# Side-chain recognition between a nanobody and a BPL/LPL catalytic domain-containing protein

The target was a BPL/LPL catalytic domain-containing protein from unclassified Elusimicrobiota.

Target sequence: MKLMKKALIIETPLLDVYGQMAADEALCDALPAPYLVRFYNWKEPGITFGYSQRRAAVGEAISAAGCPIKAVTRRPTGGGIVFHETDLTFCFIFPSPGAYFEPGKTYNRLHRAITAEYSRLGISFELLNEKTRDYAVNDPAMNCFKKPVSMDILYNGKKVLGGALRKFGGRMLYQASFQAPDARTNPGPHKNAVIKALGGEFGLEWETAGMPEATLEKAAALAGTKYRAREWNERI

Starting nanobody, numbered sequentially rather than by an antibody scheme: QLQLVESGGGLVQAGGSMRLSCAASGTIDDYIMGWHRQAPGKQRELVAKIFTILATYDDSVKGRFTISRDNTKNTVYLQMNSLKVEDTAVYYCAAQPLISGEPSYWGQGTQVTVSS

Backbone model:
Amino acid sequence: MKLMKKALIIETPLLDVYGQMAADEALCDALPAPYLVRFYNWKEPGITFGYSQRRAAVGEAISAAGCPIKAVTRRPTGGGIVFHETDLTFCFIFPSPGAYFEPGKTYNRLHRAITAEYSRLGISFELLNEKTRDYAVNDPAMNCFKKPVSMDILYNGKKVLGGALRKFGGRMLYQASFQAPDARTNPGPHKNAVIKALGGEFGLEWETAGMPEATLEKAAALAGTKYRAREWNERI
Amino acid sequence: QLQLVESGGGLVQAGGSMRLSCAASGTIDDYIMGWHRQAPGKQRELVAKIFTILATYDDSVKGRFTISRDNTKNTVYLQMNSLKVEDTAVYYCAAQPLISGEPSYWGQGTQVTVSS
Repeated sequence: MKLMKKALIIETPLLDVYGQMAADEALCDALPAPYLVRFYNWKEPGITFGYSQRRAAVGEAISAAGCPIKAVTRRPTGGGIVFHETDLTFCFIFPSPGAYFEPGKTYNRLHRAITAEYSRLGISFELLNEKTRDYAVNDPAMNCFKKPVSMDILYNGKKVLGGALRKFGGRMLYQASFQAPDARTNPGPHKNAVIKALGGEFGLEWETAGMPEATLEKAAALAGTKYRAREWNERI
Repeated sequence: QLQLVESGGGLVQAGGSMRLSCAASGTIDDYIMGWHRQAPGKQRELVAKIFTILATYDDSVKGRFTISRDNTKNTVYLQMNSLKVEDTAVYYCAAQPLISGEPSYWGQGTQVTVSS
């Protein structure tokens, strides 16, 4: 007899950009359930950039934007620069599809589920066709929310949700930024839509839980030793 | 149980503008709000829906009409610009519960007449 898949909605404290990236990695290392979603805000504005971006190119892009934000860190996932000022940020950690993992199929599955739920709510989101994009990840003009990429979710031609994936052994980490105009000021309806979309797609039964104390301690250590460190941020 | 009352309709020349309002008897926070219209002899059709600040429009009104909501006043608006004769209809405000696929509450309607 099969049971519904248990999934957690993880509540976390406000952390800076280094702490939030460290928390996502710490959860991948000591996962409290097979599926979890974590919505998080920022203690102060911060910038994250993708695993494969060159730090120097990111610095040029930040300077060109005239942005005063000082807290900048490399994400464990790919993608471009995200300015965390008004977005609703979340992660989803779930079992890896196995040996023949296809990132494009996994992106499509997640983003189609979210788009379908918003369609049920009467909102027309669109998935971007990949063939309309031609730029390098280290292009100084690259901004996650100004230059959409394949499988991004658009609202009225503008990117509203972008995400990135990374495999951690038997786990997938999906990190996403949702930038509807009210995403941070009215996050509840959007959180509920994402939770319902993922729950329906993966057959999940949700329970709210706090971040484990041991995981918070690991995240604090990892923030100091990795996400603040020059070696990680300037690895390329 | 939620009562919706439209206002702001009337006669307007083609190319003109008009703003409709819909006052709700209670909180609208937990509803998808919308405007529908019905021309004589035709079926009622969706004009616009709004969930939070996000909106979707029928193709015939995109770029000309704007739906908005003010949850602190329990009011929904439809700003109609560049009006055409084919926009002539009775306009209805609708409230749809988030768990429903269809509106559960309707206003009585307000007439909009666009003359050439």

All structures and changes in binding were computed predictions, not measurements.

## Ile32 to Leu and Leu54 to Ile

Changing the nanobody's Ile32 to Leu and Leu54 to Ile lowered predicted affinity, so the starting design remained the incumbent. Ile32 in CDR1 had rested against target Leu121, while Leu54 in CDR2 lay among target Tyr118, Ile123, Phe125, Tyr155 and His190. The variant could not be placed reliably on the target. Both mutations preserved hydrophobicity but moved a branch point, suggesting that shape mattered at one or both sites.

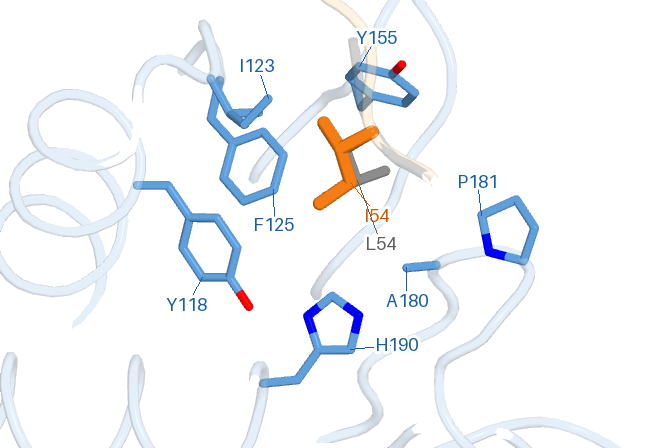
Leu54 to Ile is overlaid on the earlier pose near target Tyr118, Ile123, Phe125 and Tyr155, with the old side chain gray, the new one orange and target residues blue. Only one of the repeated predictions is pictured each time, with dashes for its possible hydrogen bonds; some don't hold up in repeat predictions, and the text doesn't count them.

## Thr52 to Glu and Ser100 to Gly

Predicted binding was reduced when Thr52 to Glu was combined with Ser100 to Gly, and neither was kept. Thr52 in CDR2 had leaned on target Pro189 and His190, whereas Ser100 in CDR3 only grazed target Arg120. No dependable pose emerged. A longer, charged side chain near target Asp182 may have been unfavorable, but its effect could not be separated from that of the glycine.

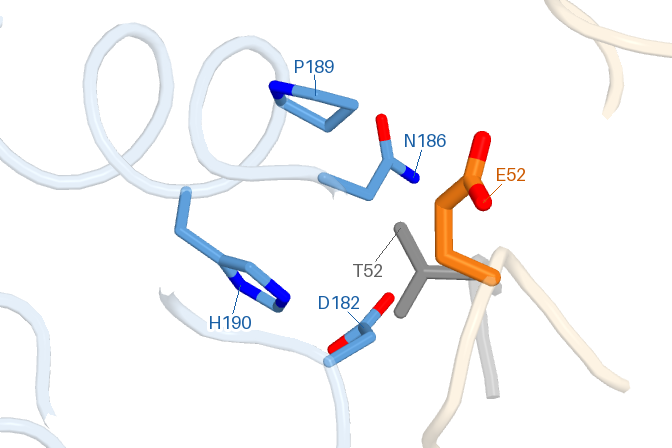
Thr52 to Glu is superimposed on the earlier pose beside target Asp182, Asn186, Pro189 and His190.

## Thr56 to Lys

The variant carrying Thr56 to Lys had lower predicted affinity and was set aside. This CDR2 threonine had hydrogen-bonded to the target backbone at Gly122 and Ser124. The new binding geometry was uncertain, but lysine's polar group may have reached too far to replace those close contacts.

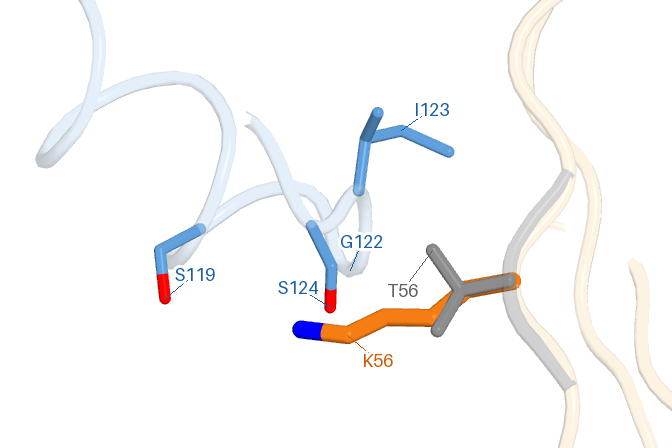
Thr56 to Lys is laid onto the earlier pose near target Gly122, Ile123 and Ser124.

## Phe51 to His

Mutating Phe51 to His was expected to reduce affinity, and the incumbent stood. The CDR2 phenyl ring had sat against a hydrophobic patch formed by target Tyr118, Leu121, Ile123 and Pro189. Histidine's smaller, more polar ring probably suited that surface less well, although the variant gave no trustworthy pose in which to check this.

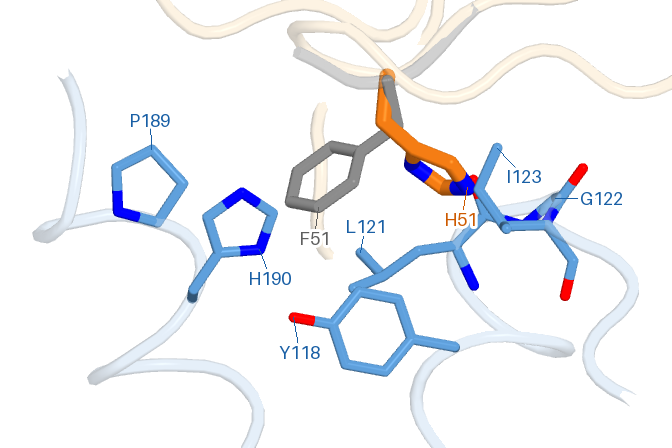
Phe51 to His is overlaid on the earlier pose among target Tyr118, Leu121, Ile123 and Pro189.

## Ile32 to Ala and Ile53 to Ala

With Ile32 to Ala and Ile53 to Ala, predicted affinity was much higher, and this variant became the incumbent. Ala32 still reached target Leu121. In CDR2, Ile53 had lain against target Pro181 and Asp182; Ala53 kept the Asp182 contact and added a hydrogen bond to it through its own backbone.

Elsewhere, binder Lys49 came against target Leu121 and Gly122, and binder Thr52 gained a hydrogen bond to target His190. Removing bulk may have let the loops settle closer, though neither alanine could be credited alone.

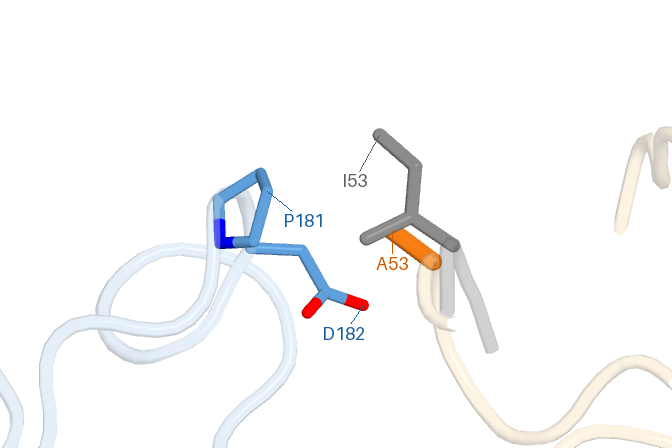
Ile53 to Ala is shown beside target Pro181 and Asp182.

## Ile99 to Thr and Gly101 to Ser

The CDR3 mutations Ile99 to Thr and Gly101 to Ser improved predicted binding and were carried forward together. Both positions only brushed target Arg120 before and after, and position 99 lost a marginal contact with target Lys196. Hydroxyl groups might suit this charged edge of the site, but the contacts did not explain the gain.

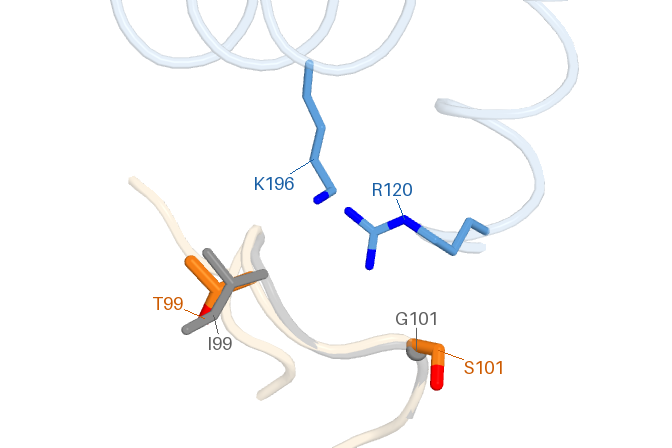
Ile99 to Thr and Gly101 to Ser appear with target Arg120 and Lys196.

## Thr56 to Val

Predicted affinity fell on changing Thr56 to Val, so threonine stayed. Valine has nearly the same shape, with a methyl in place of the hydroxyl. It touched target Ile123 but lost the hydrogen bonds to the backbone of target Gly122 and Ser124. Nonpolar contact apparently did not compensate for leaving this loop without its polar partner.

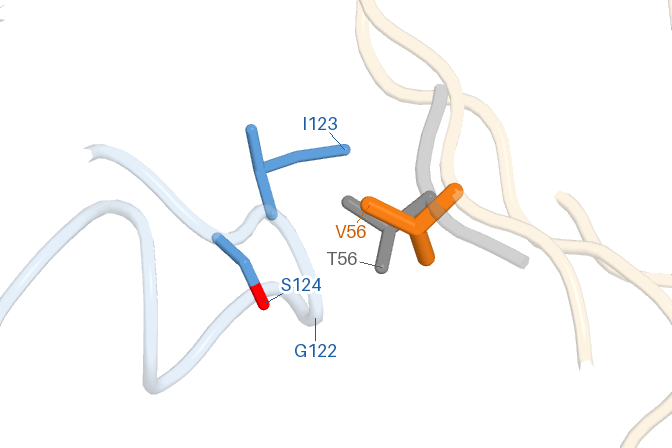
Thr56 to Val is shown alongside target Gly122, Ile123 and Ser124.

## Phe51 to His and Ala55 to Leu

Pairing Phe51 to His with Ala55 to Leu greatly reduced predicted binding, and both were discarded. In the incumbent, the patch under Phe51 also included target Ala193, and the backbone of Ala55 in CDR2 hydrogen-bonded to target Tyr155. The variant's placement was unresolved. Histidine had already been unfavorable alone, and leucine may have added crowding, but the changed background left its share uncertain.

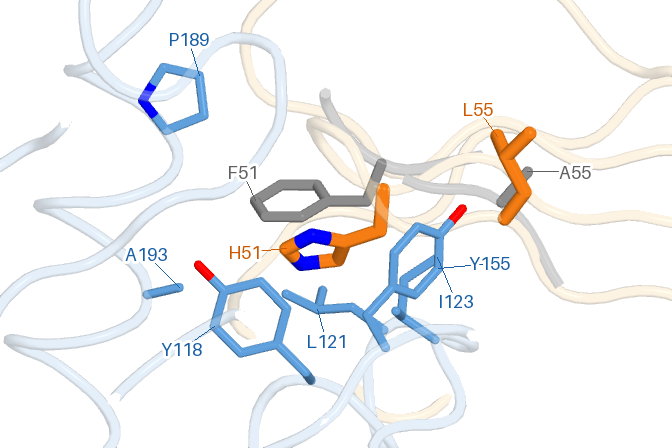
Phe51 to His and Ala55 to Leu are superimposed on the earlier pose with target Tyr118, Leu121, Ile123, Tyr155, Pro189 and Ala193.

## Thr56 to Asn

The mutation Thr56 to Asn was expected to enhance affinity and gave the next incumbent. A hydrogen bond from asparagine to target Ser124 replaced threonine's bonds to the backbone of target Gly122 and Ser124. Taken with lysine and valine, this suggested a preference for a compact, neutral, polar side chain. The contacts alone did not show why the amide surpassed the hydroxyl.

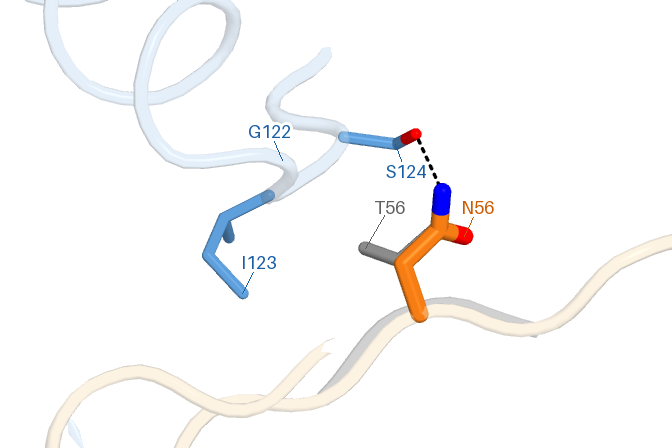
Thr56 to Asn appears next to target Gly122, Ile123 and Ser124.

## Asp30 to Tyr and Ala32 to Trp

Predicted affinity was far lower after the CDR1 mutations Asp30 to Tyr and Ala32 to Trp, which were not retained. Asp30 had hydrogen-bonded to target Asn192, and Ala32 had fitted against target Leu121. No reliable complex was obtained. The large aromatic groups may have obstructed close approach, or the loss of aspartate's bond may have mattered.

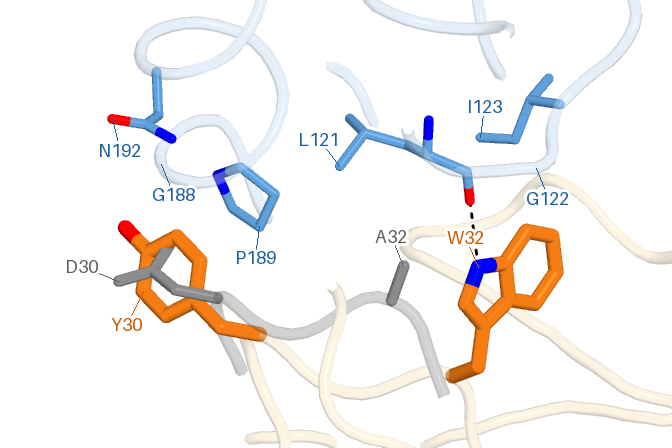
Asp30 to Tyr and Ala32 to Trp are shown near target Leu121, Pro189 and Asn192.

## Phe51 to Met and Leu98 to Glu

A variant with Phe51 to Met and Leu98 to Glu showed reduced predicted binding and did not displace the incumbent. Methionine still met target Tyr118, Leu121, Ile123 and Pro189, but no longer Ala193. In CDR3, Glu98 kept the backbone hydrogen bond to target Arg120 and the contact with target Asn192, to which it also formed a hydrogen bond. However, it lost leucine's contact with target Leu121. Each mutation thus gave up some hydrophobic packing, which plausibly outweighed the added bond.

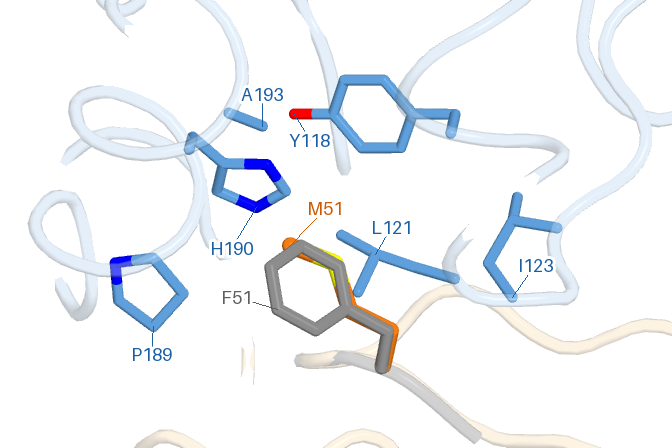
Phe51 to Met is drawn among target Tyr118, Leu121, Ile123, Pro189 and Ala193.

## Ala53 to Asn and Gln96 to Val

Together, Ala53 to Asn and Gln96 to Val were expected to reduce affinity sharply, and the incumbent was kept. Asn53 still touched target Asp182, but its backbone no longer bonded to it. Gln96 in CDR3 had hydrogen-bonded to the backbone of target Arg120, a residue that valine merely skimmed. Binder Lys49 also lost contact with target Leu121. Polar anchors disappeared from both loops, and either loss could have driven the decline.

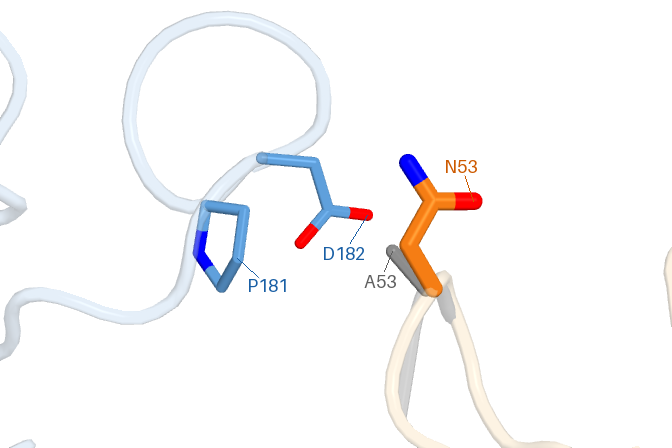
Ala53 to Asn is shown with target Pro181 and Asp182.

## Leu54 to Ile and Ala55 to Thr

Combining Leu54 to Ile with Ala55 to Thr gave much lower predicted affinity, and the pair was dropped. Ile54 retained contact with target Ile123, Phe125 and Tyr155, but exchanged Tyr118 for Ala180 and His190. Thr55 kept the backbone bond to target Tyr155 and added one from its side chain. Binder Asn56 also gained a bond to the backbone of target Gly122, and binder Gln96 met target Leu121.

These additions did not account for the outcome. Losing target Tyr118 may have been costly, or adjacent beta-branched residues may have strained CDR2.

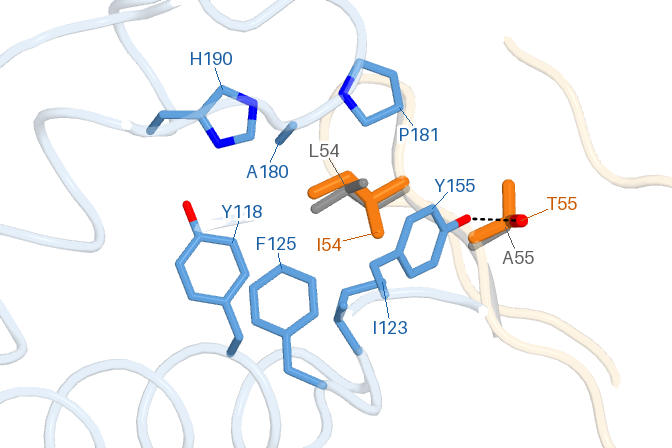
Leu54 to Ile and Ala55 to Thr appear among target Tyr118, Ile123, Phe125, Tyr155, Ala180 and His190.

## Thr52 to Gln

Predicted binding was reduced by Thr52 to Gln, leaving the incumbent in place. Glutamine stayed against target Pro189 and His190 but hydrogen-bonded to target Asn186 instead of His190. The neighboring binder residue Phe51 gained contact with target His190 and lost Ala193, suggesting that the longer side chain had disturbed the seating of the ring.

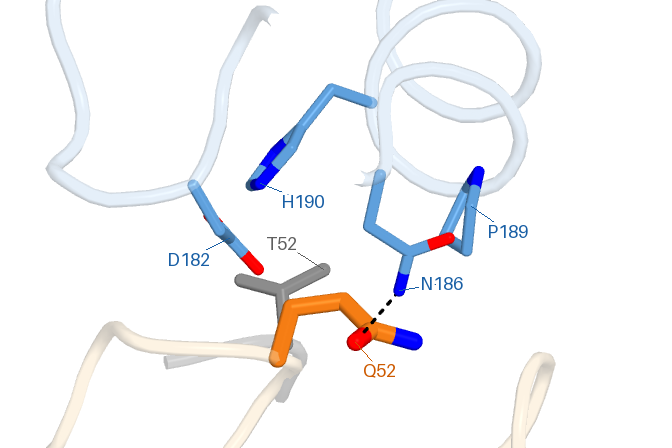
Thr52 to Gln is drawn beside target Asp182, Asn186, Pro189 and His190.

## Thr52 to Gly

Predicted affinity was higher with Thr52 to Gly, which entered the incumbent. Glycine gave up threonine's packing against target Pro189 and His190 and its bond to His190, making only glancing contact with target Asp182, Asn186 and His190. Meanwhile, binder Asn56 gained a hydrogen bond to the backbone of target Gly122. Glycine's small size and backbone freedom may have let the rest of CDR2 fit better, consistent with the declines in the glutamate and glutamine variants.

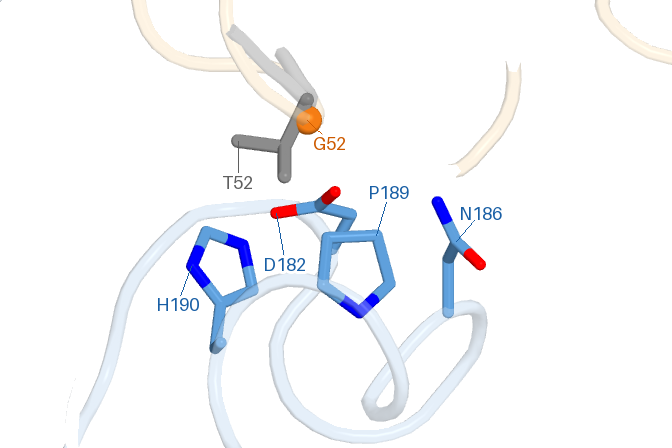
Thr52 to Gly is shown near target Asp182, Asn186, Pro189 and His190.

## Leu54 to Asp

Changing Leu54 to Asp strongly reduced predicted binding, so leucine was retained. It had nestled among target Tyr118, Ile123, Phe125, Tyr155, Ala180 and His190, whereas the variant had no well-defined placement. A carboxylate would probably pay a heavy price for shedding water in such a largely nonpolar pocket.

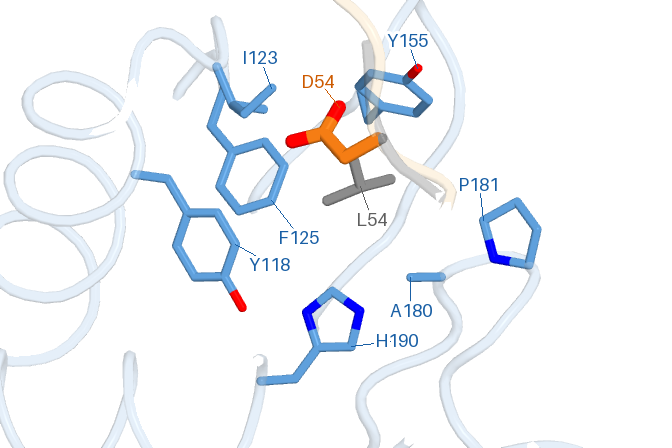
Leu54 to Asp is laid onto the earlier pose among target Tyr118, Ile123, Phe125, Tyr155, Ala180 and His190.

## The final design and the target's preferences

The best design carried Ile32 to Ala, Thr52 to Gly, Ile53 to Ala, Thr56 to Asn, Ile99 to Thr and Gly101 to Ser. Its predicted affinity was far higher than that of the start, and its interface was modelled with confidence.

Final sequence: QLQLVESGGGLVQAGGSMRLSCAASGTIDDYAMGWHRQAPGKQRELVAKIFGALANYDDSVKGRFTISRDNTKNTVYLQMNSLKVEDTAVYYCAAQPLTSSEPSYWGQGTQVTVSS

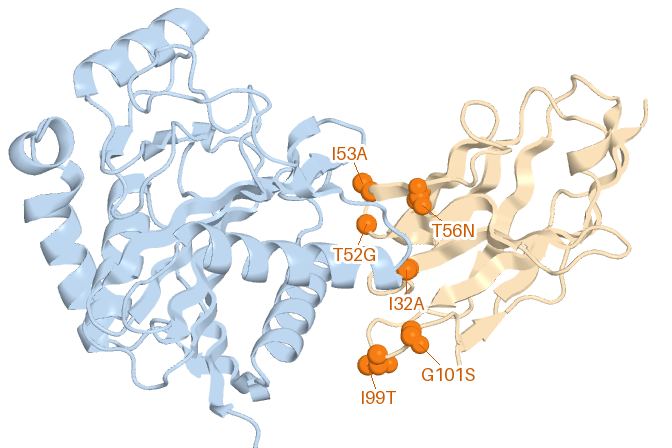
The whole final complex shows the target in pale blue and the binder in pale orange, with side chains that differ from the start as orange spheres.

The predictions favored a hydrophobic center supplied by CDR2, with phenylalanine at 51 and leucine at 54 covering the surface around target Tyr118 and Ile123. Around it they favored small residues: glycine at 52 and, as a pair, alanines at 32 and 53. Position 56 was best served by a compact, neutral hydrogen-bonding group, asparagine among those tried.

The favored design also held the rim of the site through hydrogen bonds. Binder Asp30 engaged target Asn192, the backbones of binder Ala53 and Ala55 engaged target Asp182 and Tyr155 respectively, and binder Gln96, Leu98 and Ser100 engaged target Arg120. Binder Lys49 and Leu98 added packing against target Leu121.

The predictions argued against histidine at 51, glutamine at 52, aspartate at 54, and lysine or valine at 56. Paired mutations gave less specific warnings against aromatic bulk at 30 and 32, beta-branching at 54 and 55, and replacing Gln96 or Leu98. Overall, they favored preserving the hydrophobic center and giving it room to settle over simply adding contacts.